# A minibinder against nitrogen regulatory protein P-II

The starting design is an 82-residue minibinder that lays a sheet of strands across two helices of its target, the bacterial nitrogen regulatory protein P-II. Every structure and change in binding described here is computed, not measured.

Target sequence: MNEIKLHPLKKLEIILQGEHREFATDLLDRAGVKGYTIIGNLSGKGAHGMYEGHLMFNEDDVLIMIIAAVPPSLFDSLLEGFLPFFEAHSGVILVSDIQVGRLVKFMG

Starting design: DELVELTVVAKLRGNDDNLELEGPTEFIIDGLIVDLYAYNNFLFIFVYDEDDDFLAIFTFLIEGFEDDDERTLTFKVTVRVR

This is the structural model for those sequences.
Amino acid sequence: MNEIKLHPLKKLEIILQGEHREFATDLLDRAGVKGYTIIGNLSGKGAHGMYEGHLMFNEDDVLIMIIAAVPPSLFDSLLEGFLPFFEAHSGVILVSDIQVGRLVKFMG
Amino acid sequence: DELVELTVVAKLRGNDDNLELEGPTEFIIDGLIVDLYAYNNFLFIFVYDEDDDFLAIFTFLIEGFEDDDERTLTFKVTVRVR
């Protein structure tokens, strides 16, 4: 029986307004991130009140989450690229240490 | 590791809500590839080595543009190269 091997990575959960989707994916692409998943139509509560994605007609106005698992070597540069943006715009980047089962999918 | 200082020139047009790059956006400086990207009132400077491998992002908040202003700005950045 082969032992399952897990590989340590950083998980980024980038929550921002849909109008900034292309900007966020452009940053990830330019930094060499190999893949990400986008979850749309979010609802939640922030400092400025409630967001209800199911009541929005314009995808630019809804909150989205971009999920990427990145090598630790890219993490500092990605964070430096995103942090100034979130000082001026609504949103957040959540970071966690994770282990993944398929390293090749996330390696560059 | 080696630290390399780059002088990067960006020509920008627009306002504080929508800046656009004008003129060349890609440069080769001291053997490094530098690529400029503007979004809203931010300028991003991407740096890659000669093999096109990503090295760094530098992010600058750009303020003071009104009603289709045009300015040329100069940035000095330091990149760690192996």

In the middle of the interface, the binder's Tyr37, Phe44 and Phe46 cover a helical patch formed by the target's Phe23, Asp26, Leu27 and Arg30. That arginine also forms a salt bridge with binder Asp35 and a backbone hydrogen bond with binder Tyr48. The binder's Phe42, Phe54, Ile57 and Thr59 follow the second helix, from target Leu74 to Phe85, while binder Tyr39 reaches the loop carrying target His20. All mutations below are in the binder.

## The sheet face and its surroundings

Round 1 changes tyrosine 37 to arginine, isoleucine 57 to methionine and leucine 61 to isoleucine. Tyr37 lies against target Phe23, Asp26 and Arg30 and hydrogen-bonds to the aspartate, Ile57 rests on target Gly81, and Leu61 has no lasting contact. For this variant, predicted affinity falls relative to the starting design, which remains the running best. Arg37 pairs with target Asp26 but sits near the positive Arg30, Met57 adds target Leu27 and Leu78, and Ile61 grazes the surface. Lost ring packing and repulsion may outweigh the gains, though no mutation is tested alone.

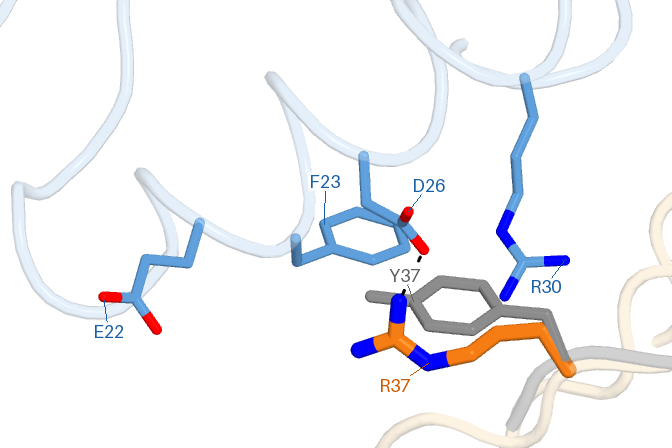
Tyrosine 37 to arginine beside target Glu22, Phe23, Asp26 and Arg30, with the old side chain gray, the new one orange and target residues blue. Dashes in these pictures mark polar contacts in a single prediction; the description keeps to bonds found in a majority of the models.

Round 2 changes lysine 76 to arginine, at a strand position that does not engage the target. After this mutation, the binder is expected to show about the same affinity as the running best, and lysine stays. Arg76 is equally uninvolved and carries the same charge, which probably explains the result.

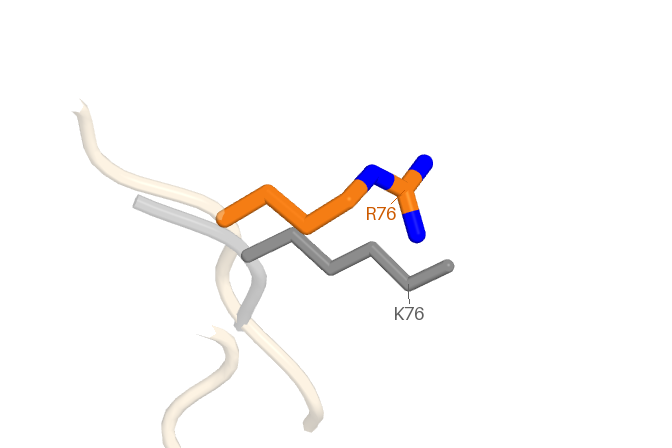
Lysine 76 to arginine, with no target residue near enough to draw.

Round 3 changes tyrosine 37 to leucine, removing the ring that spans target Phe23, Asp26 and Arg30. Predicted affinity after the mutation is essentially unchanged, and tyrosine is retained. Leu37 touches only target Arg30, while binder Ile57 picks up target Leu27. Either the ring and its hydrogen bond add little here, or the new packing compensates.

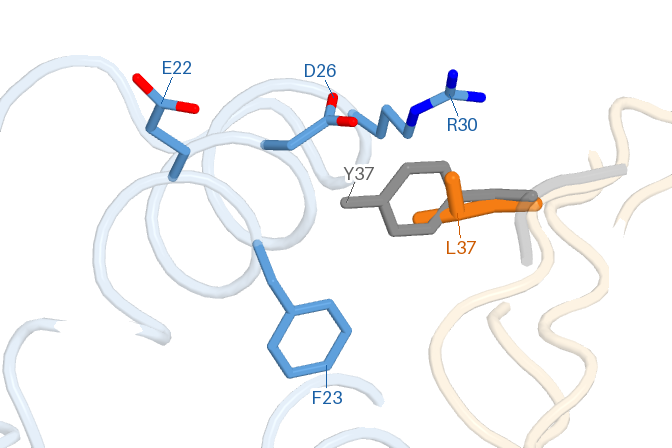
Tyrosine 37 to leucine, with target Glu22, Phe23, Asp26 and Arg30.

Round 4 changes threonine 59 to asparagine where the binder leans on target Pro84. Placed in the running best, the mutation shifts predicted binding unfavorably and is dropped. Asn59 keeps the proline contact and hydrogen-bonds to the backbone of target Glu80, and binder Ile57 gains target Ser77, so the contacts do not explain the loss. Threonine's branched side chain may simply suit a strand better.

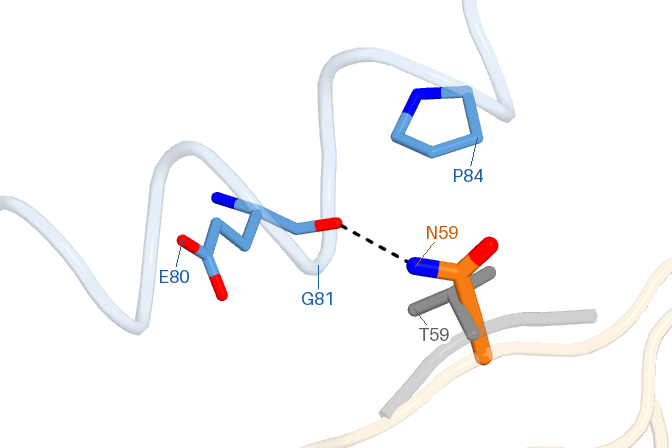
Threonine 59 to asparagine, with target Glu80, Gly81 and Pro84.

Round 5 changes phenylalanine 44 to glutamate and aspartate 52 to glycine. Phe44 sits on target Phe23 and Leu27, and Asp52 is in a loop with no regular partner. For this variant, predicted affinity rises, and it becomes the running best. Glu44 still touches target Phe23 and takes over the salt bridge to target Arg30 from binder Asp35. Binder Ile57 gains target Leu27, while binder Tyr37 loses its Phe23 contact and its hydrogen bond. The new charge pair may help, but so may a more flexible, less acidic loop.

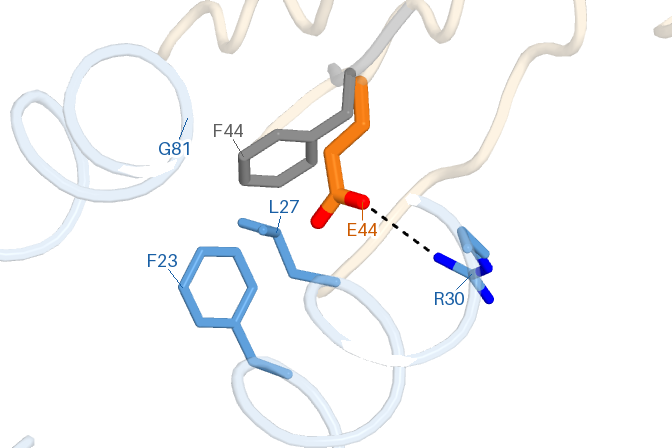
Phenylalanine 44 to glutamate, with target Phe23, Leu27, Arg30 and Gly81.

## Around the target's Arg30

Round 6 changes tyrosine 37 to aspartate, tyrosine 48 to tryptophan and threonine 59 to tryptophan. Both tyrosines contact target Arg30, and Thr59 now hydrogen-bonds to the backbone of target Gly81 as well as touching Pro84. After these mutations, the binder is expected to show a large loss in affinity, and none is kept. It is modelled in a different pose, with Trp48 near target His7 and Val100, Trp59 near target Lys11 and Ile67, and Asp37 disengaged. The original site probably cannot accommodate this combination of bulk and charge.

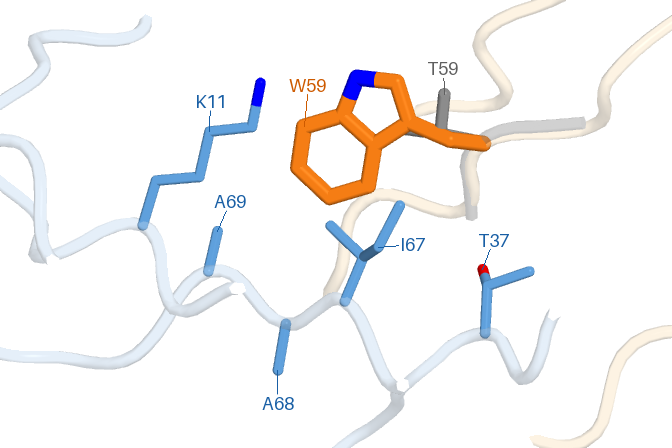
Threonine 59 to tryptophan, with the old binder laid onto the new pose beside target Lys11, Thr37, Ile67, Ala68 and Ala69.

Round 7 changes phenylalanine 46 to tyrosine and alanine 56 to leucine. Phe46 covers target Leu27 and Arg30, and Ala56 just brushes target Ser77. Predicted affinity after the pair is sharply reduced, so the running best stands. No reliable pose emerges from which to read contacts. A hydroxyl buried against the target's leucine could be costly, as could crowding at binder position 56.

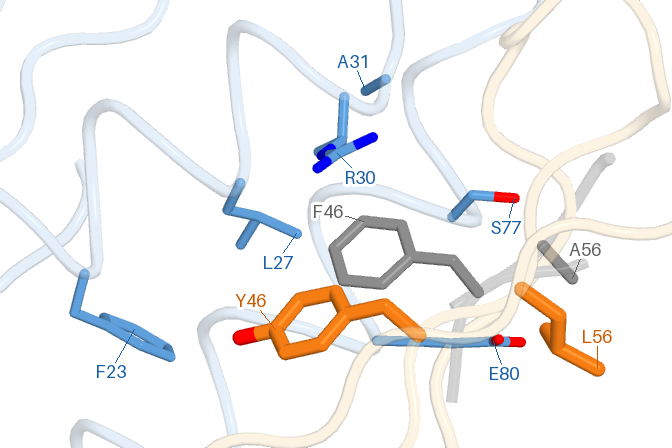
Phenylalanine 46 to tyrosine and alanine 56 to leucine, with target residues including Leu27, Arg30 and Ser77.

Round 8 changes tyrosine 37 to glutamate, glutamate 44 to phenylalanine and isoleucine 57 to methionine. Tyr37 touches target Arg30, Glu44 contacts target Phe23 and Arg30, and Ile57 spans target Leu27 and Gly81. Placed in the running best, the set shifts modelled binding unfavorably and is discarded. Glu37 and binder Asp35 both pair with target Arg30, but Glu37 also approaches the negative Asp26. Phe44 regains target Leu27, Met57 trades that leucine for target Leu78, and binder Tyr39 loses its backbone bond to target Glu19. Repulsion between the acids is one plausible contributor.

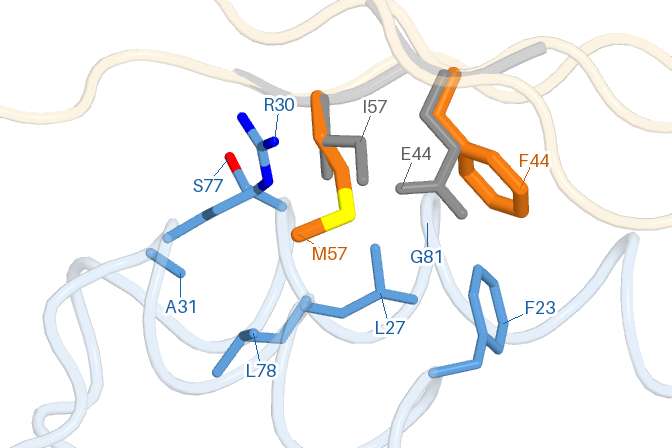
Isoleucine 57 to methionine and glutamate 44 to phenylalanine, with target residues including Phe23, Leu27, Leu78 and Gly81.

## The histidine edge and positions beyond it

Round 9 changes tyrosine 37 to serine, tyrosine 39 to valine and glutamate 44 to glutamine. Tyr37 and Glu44 hold target Arg30, while Tyr39 lies on target His20 and Phe23 and hydrogen-bonds to His20 and the Glu19 backbone. For this variant, predicted affinity falls far below that of the running best, which is retained. Its position on the target is uncertain. Removing two rings and a salt bridge together probably leaves too little to hold the first helix.

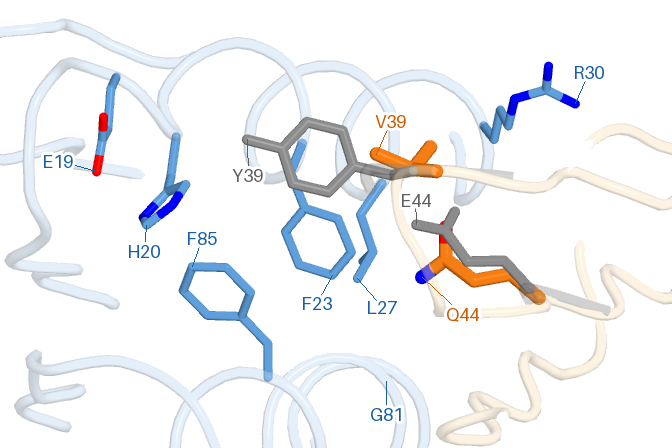
Tyrosine 39 to valine and glutamate 44 to glutamine, with target residues including Glu19, His20, Phe23 and Arg30.

Round 10 changes asparagine 40 to glutamate, at a loop position that only skims target His20. After this mutation, the binder is expected to show a gain in affinity, and Glu40 joins the running best. It hydrogen-bonds to target His89, while binder Tyr39 releases the backbone of target Glu19. The gain belongs to this one mutation, probably because a carboxylate is a good partner for histidine and the longer side chain can reach it.

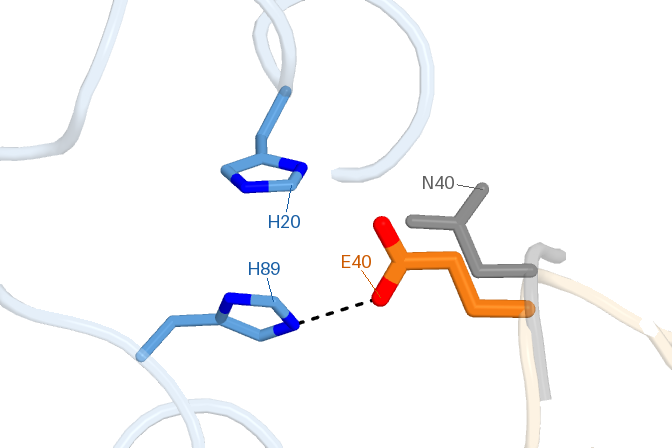
Asparagine 40 to glutamate, with target His20 and His89.

Round 11 changes lysine 76 to threonine, where the lysine still has no partner on the target. Predicted affinity afterward is about the same, and the mutation is not adopted. Thr76 also stays clear of the interface, suggesting that charge here matters little.

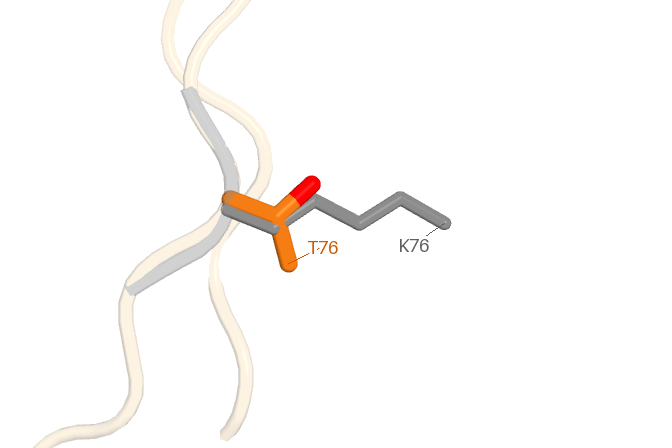
Lysine 76 to threonine, with no target residue within drawing range.

Round 12 changes tyrosine 39 to leucine and isoleucine 57 to asparagine. Tyr39 contacts target His20 and Phe23, and Ile57 contacts target Leu27 and Gly81. Placed in the running best, the pair shifts predicted binding very unfavorably and is left behind. The variant cannot be placed with confidence. Leucine cannot hydrogen-bond to the histidine, and asparagine brings an amide to a nonpolar patch, so either could be responsible.

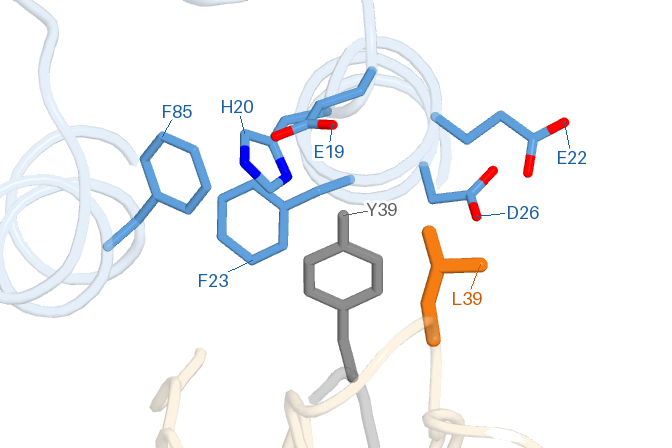
Tyrosine 39 to leucine, with target residues including His20, Phe23 and Phe85.

Round 13 changes glutamate 40 to proline and glutamate 44 to phenylalanine, removing the partners of target His89 and Arg30 respectively. For this variant, predicted affinity falls steeply, and both glutamates stay. Pro40 makes no lasting contact. Phe44 returns to target Phe23 and Leu27, and binder Asp35 and Tyr37 recover their original polar bonds. These apparently cannot offset the lost glutamate contacts, and proline may also distort the loop.

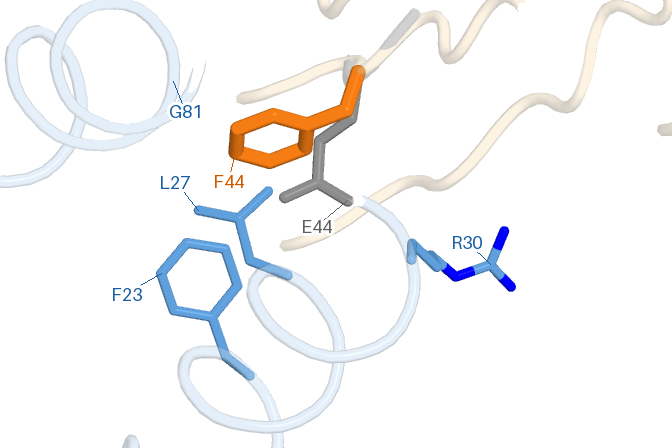
Glutamate 44 to phenylalanine, with target Phe23, Leu27, Arg30 and Gly81.

## The nonpolar strip along the two helices

Round 14 changes phenylalanine 46 to histidine, alanine 56 to leucine and isoleucine 57 to glutamine. Phe46 and Ile57 share target Leu27, and Ala56 lightly touches target Ser77. After these mutations, the binder is expected to show a large loss in affinity, and the set is dropped. There is no dependable pose to inspect. Two polar groups beside the target's leucine are a likely burden, although Leu56, also present in round 7, may contribute.

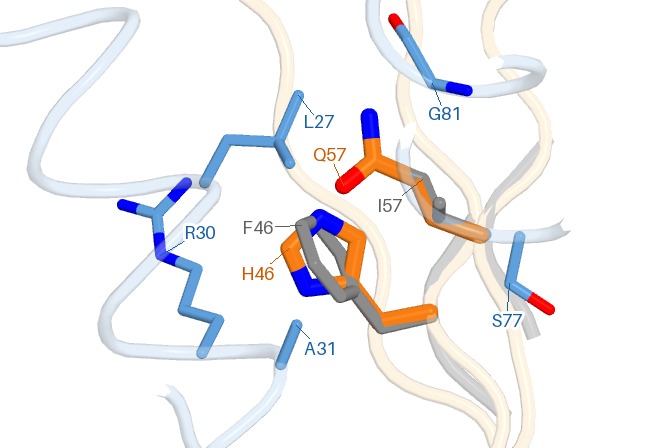
Isoleucine 57 to glutamine and phenylalanine 46 to histidine, laid onto the earlier pose beside target Leu27, Arg30, Ala31, Ser77 and Gly81.

Round 15 changes phenylalanine 54 to aspartate, replacing a loop ring that nestles among target Ala31, Leu74 and Ser77. Predicted affinity after this single mutation is greatly reduced, and Phe54 stays. The binder no longer has a well-defined placement. The ring probably anchors this end of the interface, where a short, charged side chain would cover less surface and be costly to bury.

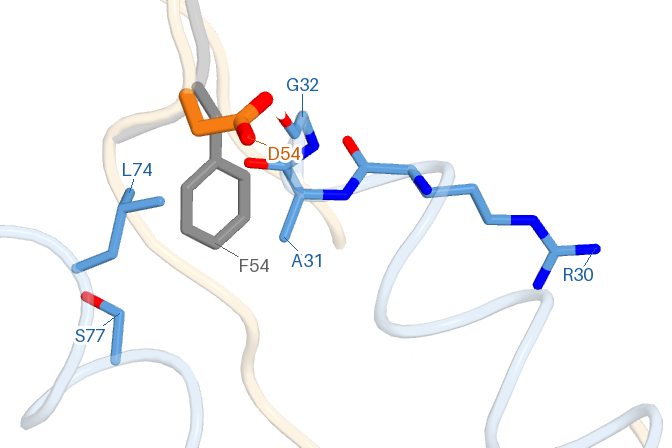
Phenylalanine 54 to aspartate, laid onto the earlier pose beside target residues including Ala31, Leu74 and Ser77.

Round 16 changes phenylalanine 42 to glutamate and isoleucine 57 to aspartate. Phe42 rests on target Pro84 and Phe85, and Ile57 on target Leu27 and Gly81. Placed in the running best, the two acids shift computed binding strongly for the worse, and neither is kept. No trustworthy pose results, plausibly because both charges would have to shed water against nonpolar surface.

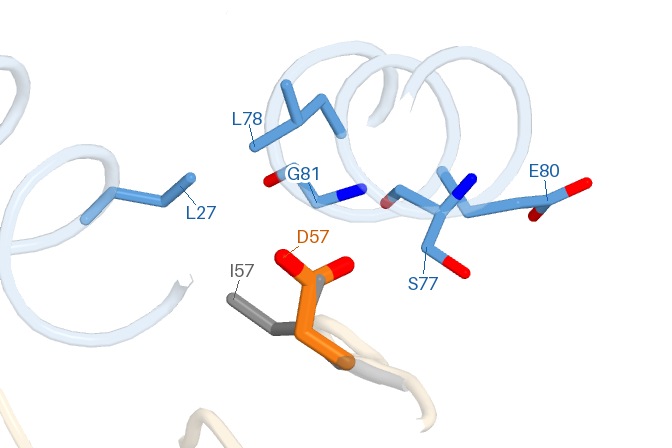
Isoleucine 57 to aspartate, laid onto the earlier pose beside target Leu27, Ser77, Leu78, Glu80 and Gly81.

Round 17 changes aspartate 35 to serine, phenylalanine 42 to leucine and glutamate 44 to tyrosine. Asp35 is currently unpaired, Phe42 covers target Pro84 and Phe85, and Glu44 contacts target Phe23 and Arg30. For this variant, predicted affinity rises, and all three mutations enter the running best. Ser35 hydrogen-bonds to target Arg30, and Leu42 keeps the old ring's partners. Tyr44 lies across target Phe23, Leu27 and Gly81 and hydrogen-bonds to the glycine's backbone. Binder Tyr37 regains target Phe23 and Asp26, although binder Ile57 leaves target Leu27 and Gly81, and binder Leu55 loses a backbone bond to target Ser77. A tyrosine bridging both helices is an attractive explanation, but its share is not isolated.

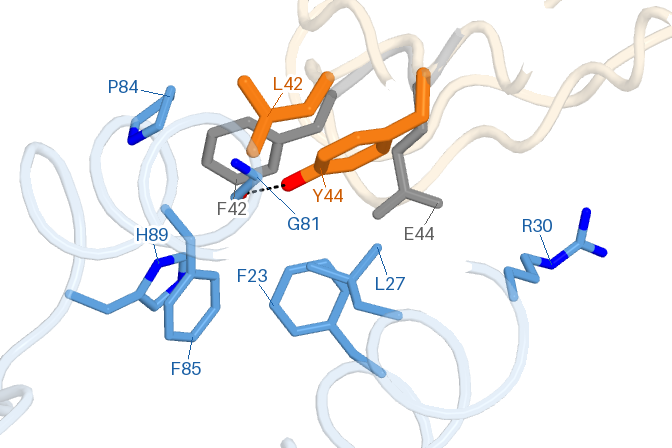
Glutamate 44 to tyrosine and phenylalanine 42 to leucine, with target residues including Phe23, Leu27, Gly81, Pro84 and Phe85.

Round 18 changes tyrosine 37 to arginine, leucine 42 to valine and phenylalanine 46 to tryptophan. Tyr37 spans target Phe23, Asp26, Leu27 and Arg30, Leu42 touches target Pro84 and Phe85, and Phe46 covers target Leu27 and Arg30. After these mutations, the binder is expected to show parity with the running best, which stays as it is. Arg37 forms salt bridges with target Glu22 and Asp26, Val42 keeps only the proline, and Trp46 retains both partners. Binder Leu36 gains a backbone bond to target Arg30 and binder Ile57 recovers its earlier packing, while binder Tyr44 and Thr59 lose their bonds to the target's backbone. Gains and losses appear to cancel.

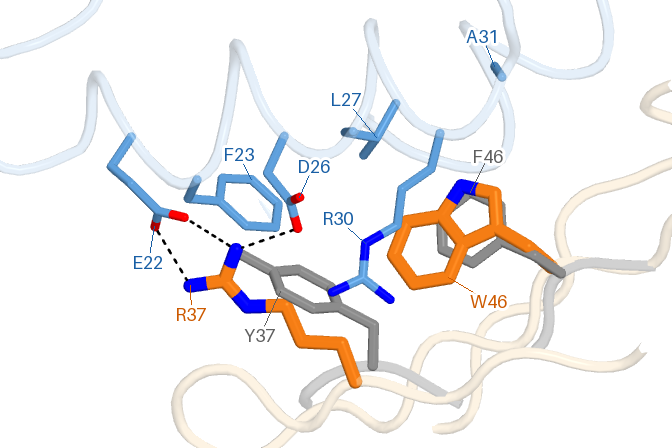
Tyrosine 37 to arginine and phenylalanine 46 to tryptophan, with target residues including Glu22, Asp26, Leu27 and Arg30.

## The whole interface

The best design overall comes from round 17 and carries Ser35, Glu40, Leu42, Tyr44 and Gly52. Its interface is modelled with confidence, and it is predicted to bind far better than the starting design.

Final design: DELVELTVVAKLRGNDDNLELEGPTEFIIDGLIVSLYAYENLLYIFVYDEDGDFLAIFTFLIEGFEDDDERTLTFKVTVRVR

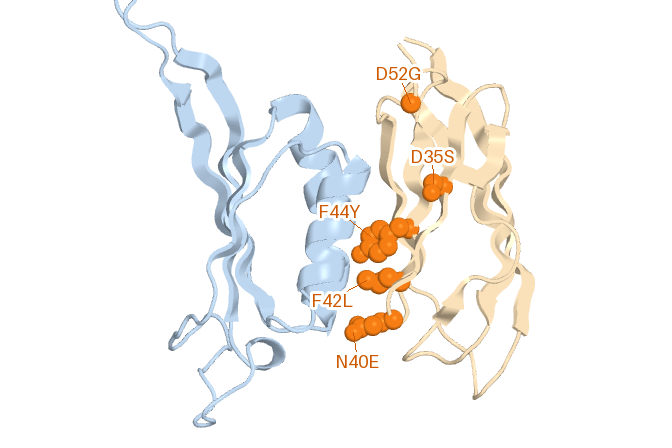
The final complex, with the target pale blue, the binder pale orange and side chains that differ from the start as orange spheres.

The predictions favor a binder that covers both target helices with nonpolar side chains. The clearest case is binder Phe54, against target Ala31 and Leu74. Evidence from combined mutations also supports Tyr39 by target His20, phenylalanine or possibly tryptophan at 46 over target Leu27, a hydrophobic residue at 42 on target Pro84, and isoleucine at 57. At binder position 44, glutamate and tyrosine each appear in an improved design, with tyrosine reaching both helices in the best one.

Around this core, the predictions favor binder Glu40 facing target His89 and threonine over asparagine at 59, while binder Ser35 and Tyr48 supply hydrogen bonds to target Arg30. Binder position 37 tolerates leucine, and 76 is indifferent to the changes tried. The predictions argue against aspartate at 54 and against combinations that put polar or charged groups at 42, 46 or 57, remove the ring at 39, or introduce proline at 40, leucine at 56 or tryptophans at 48 and 59.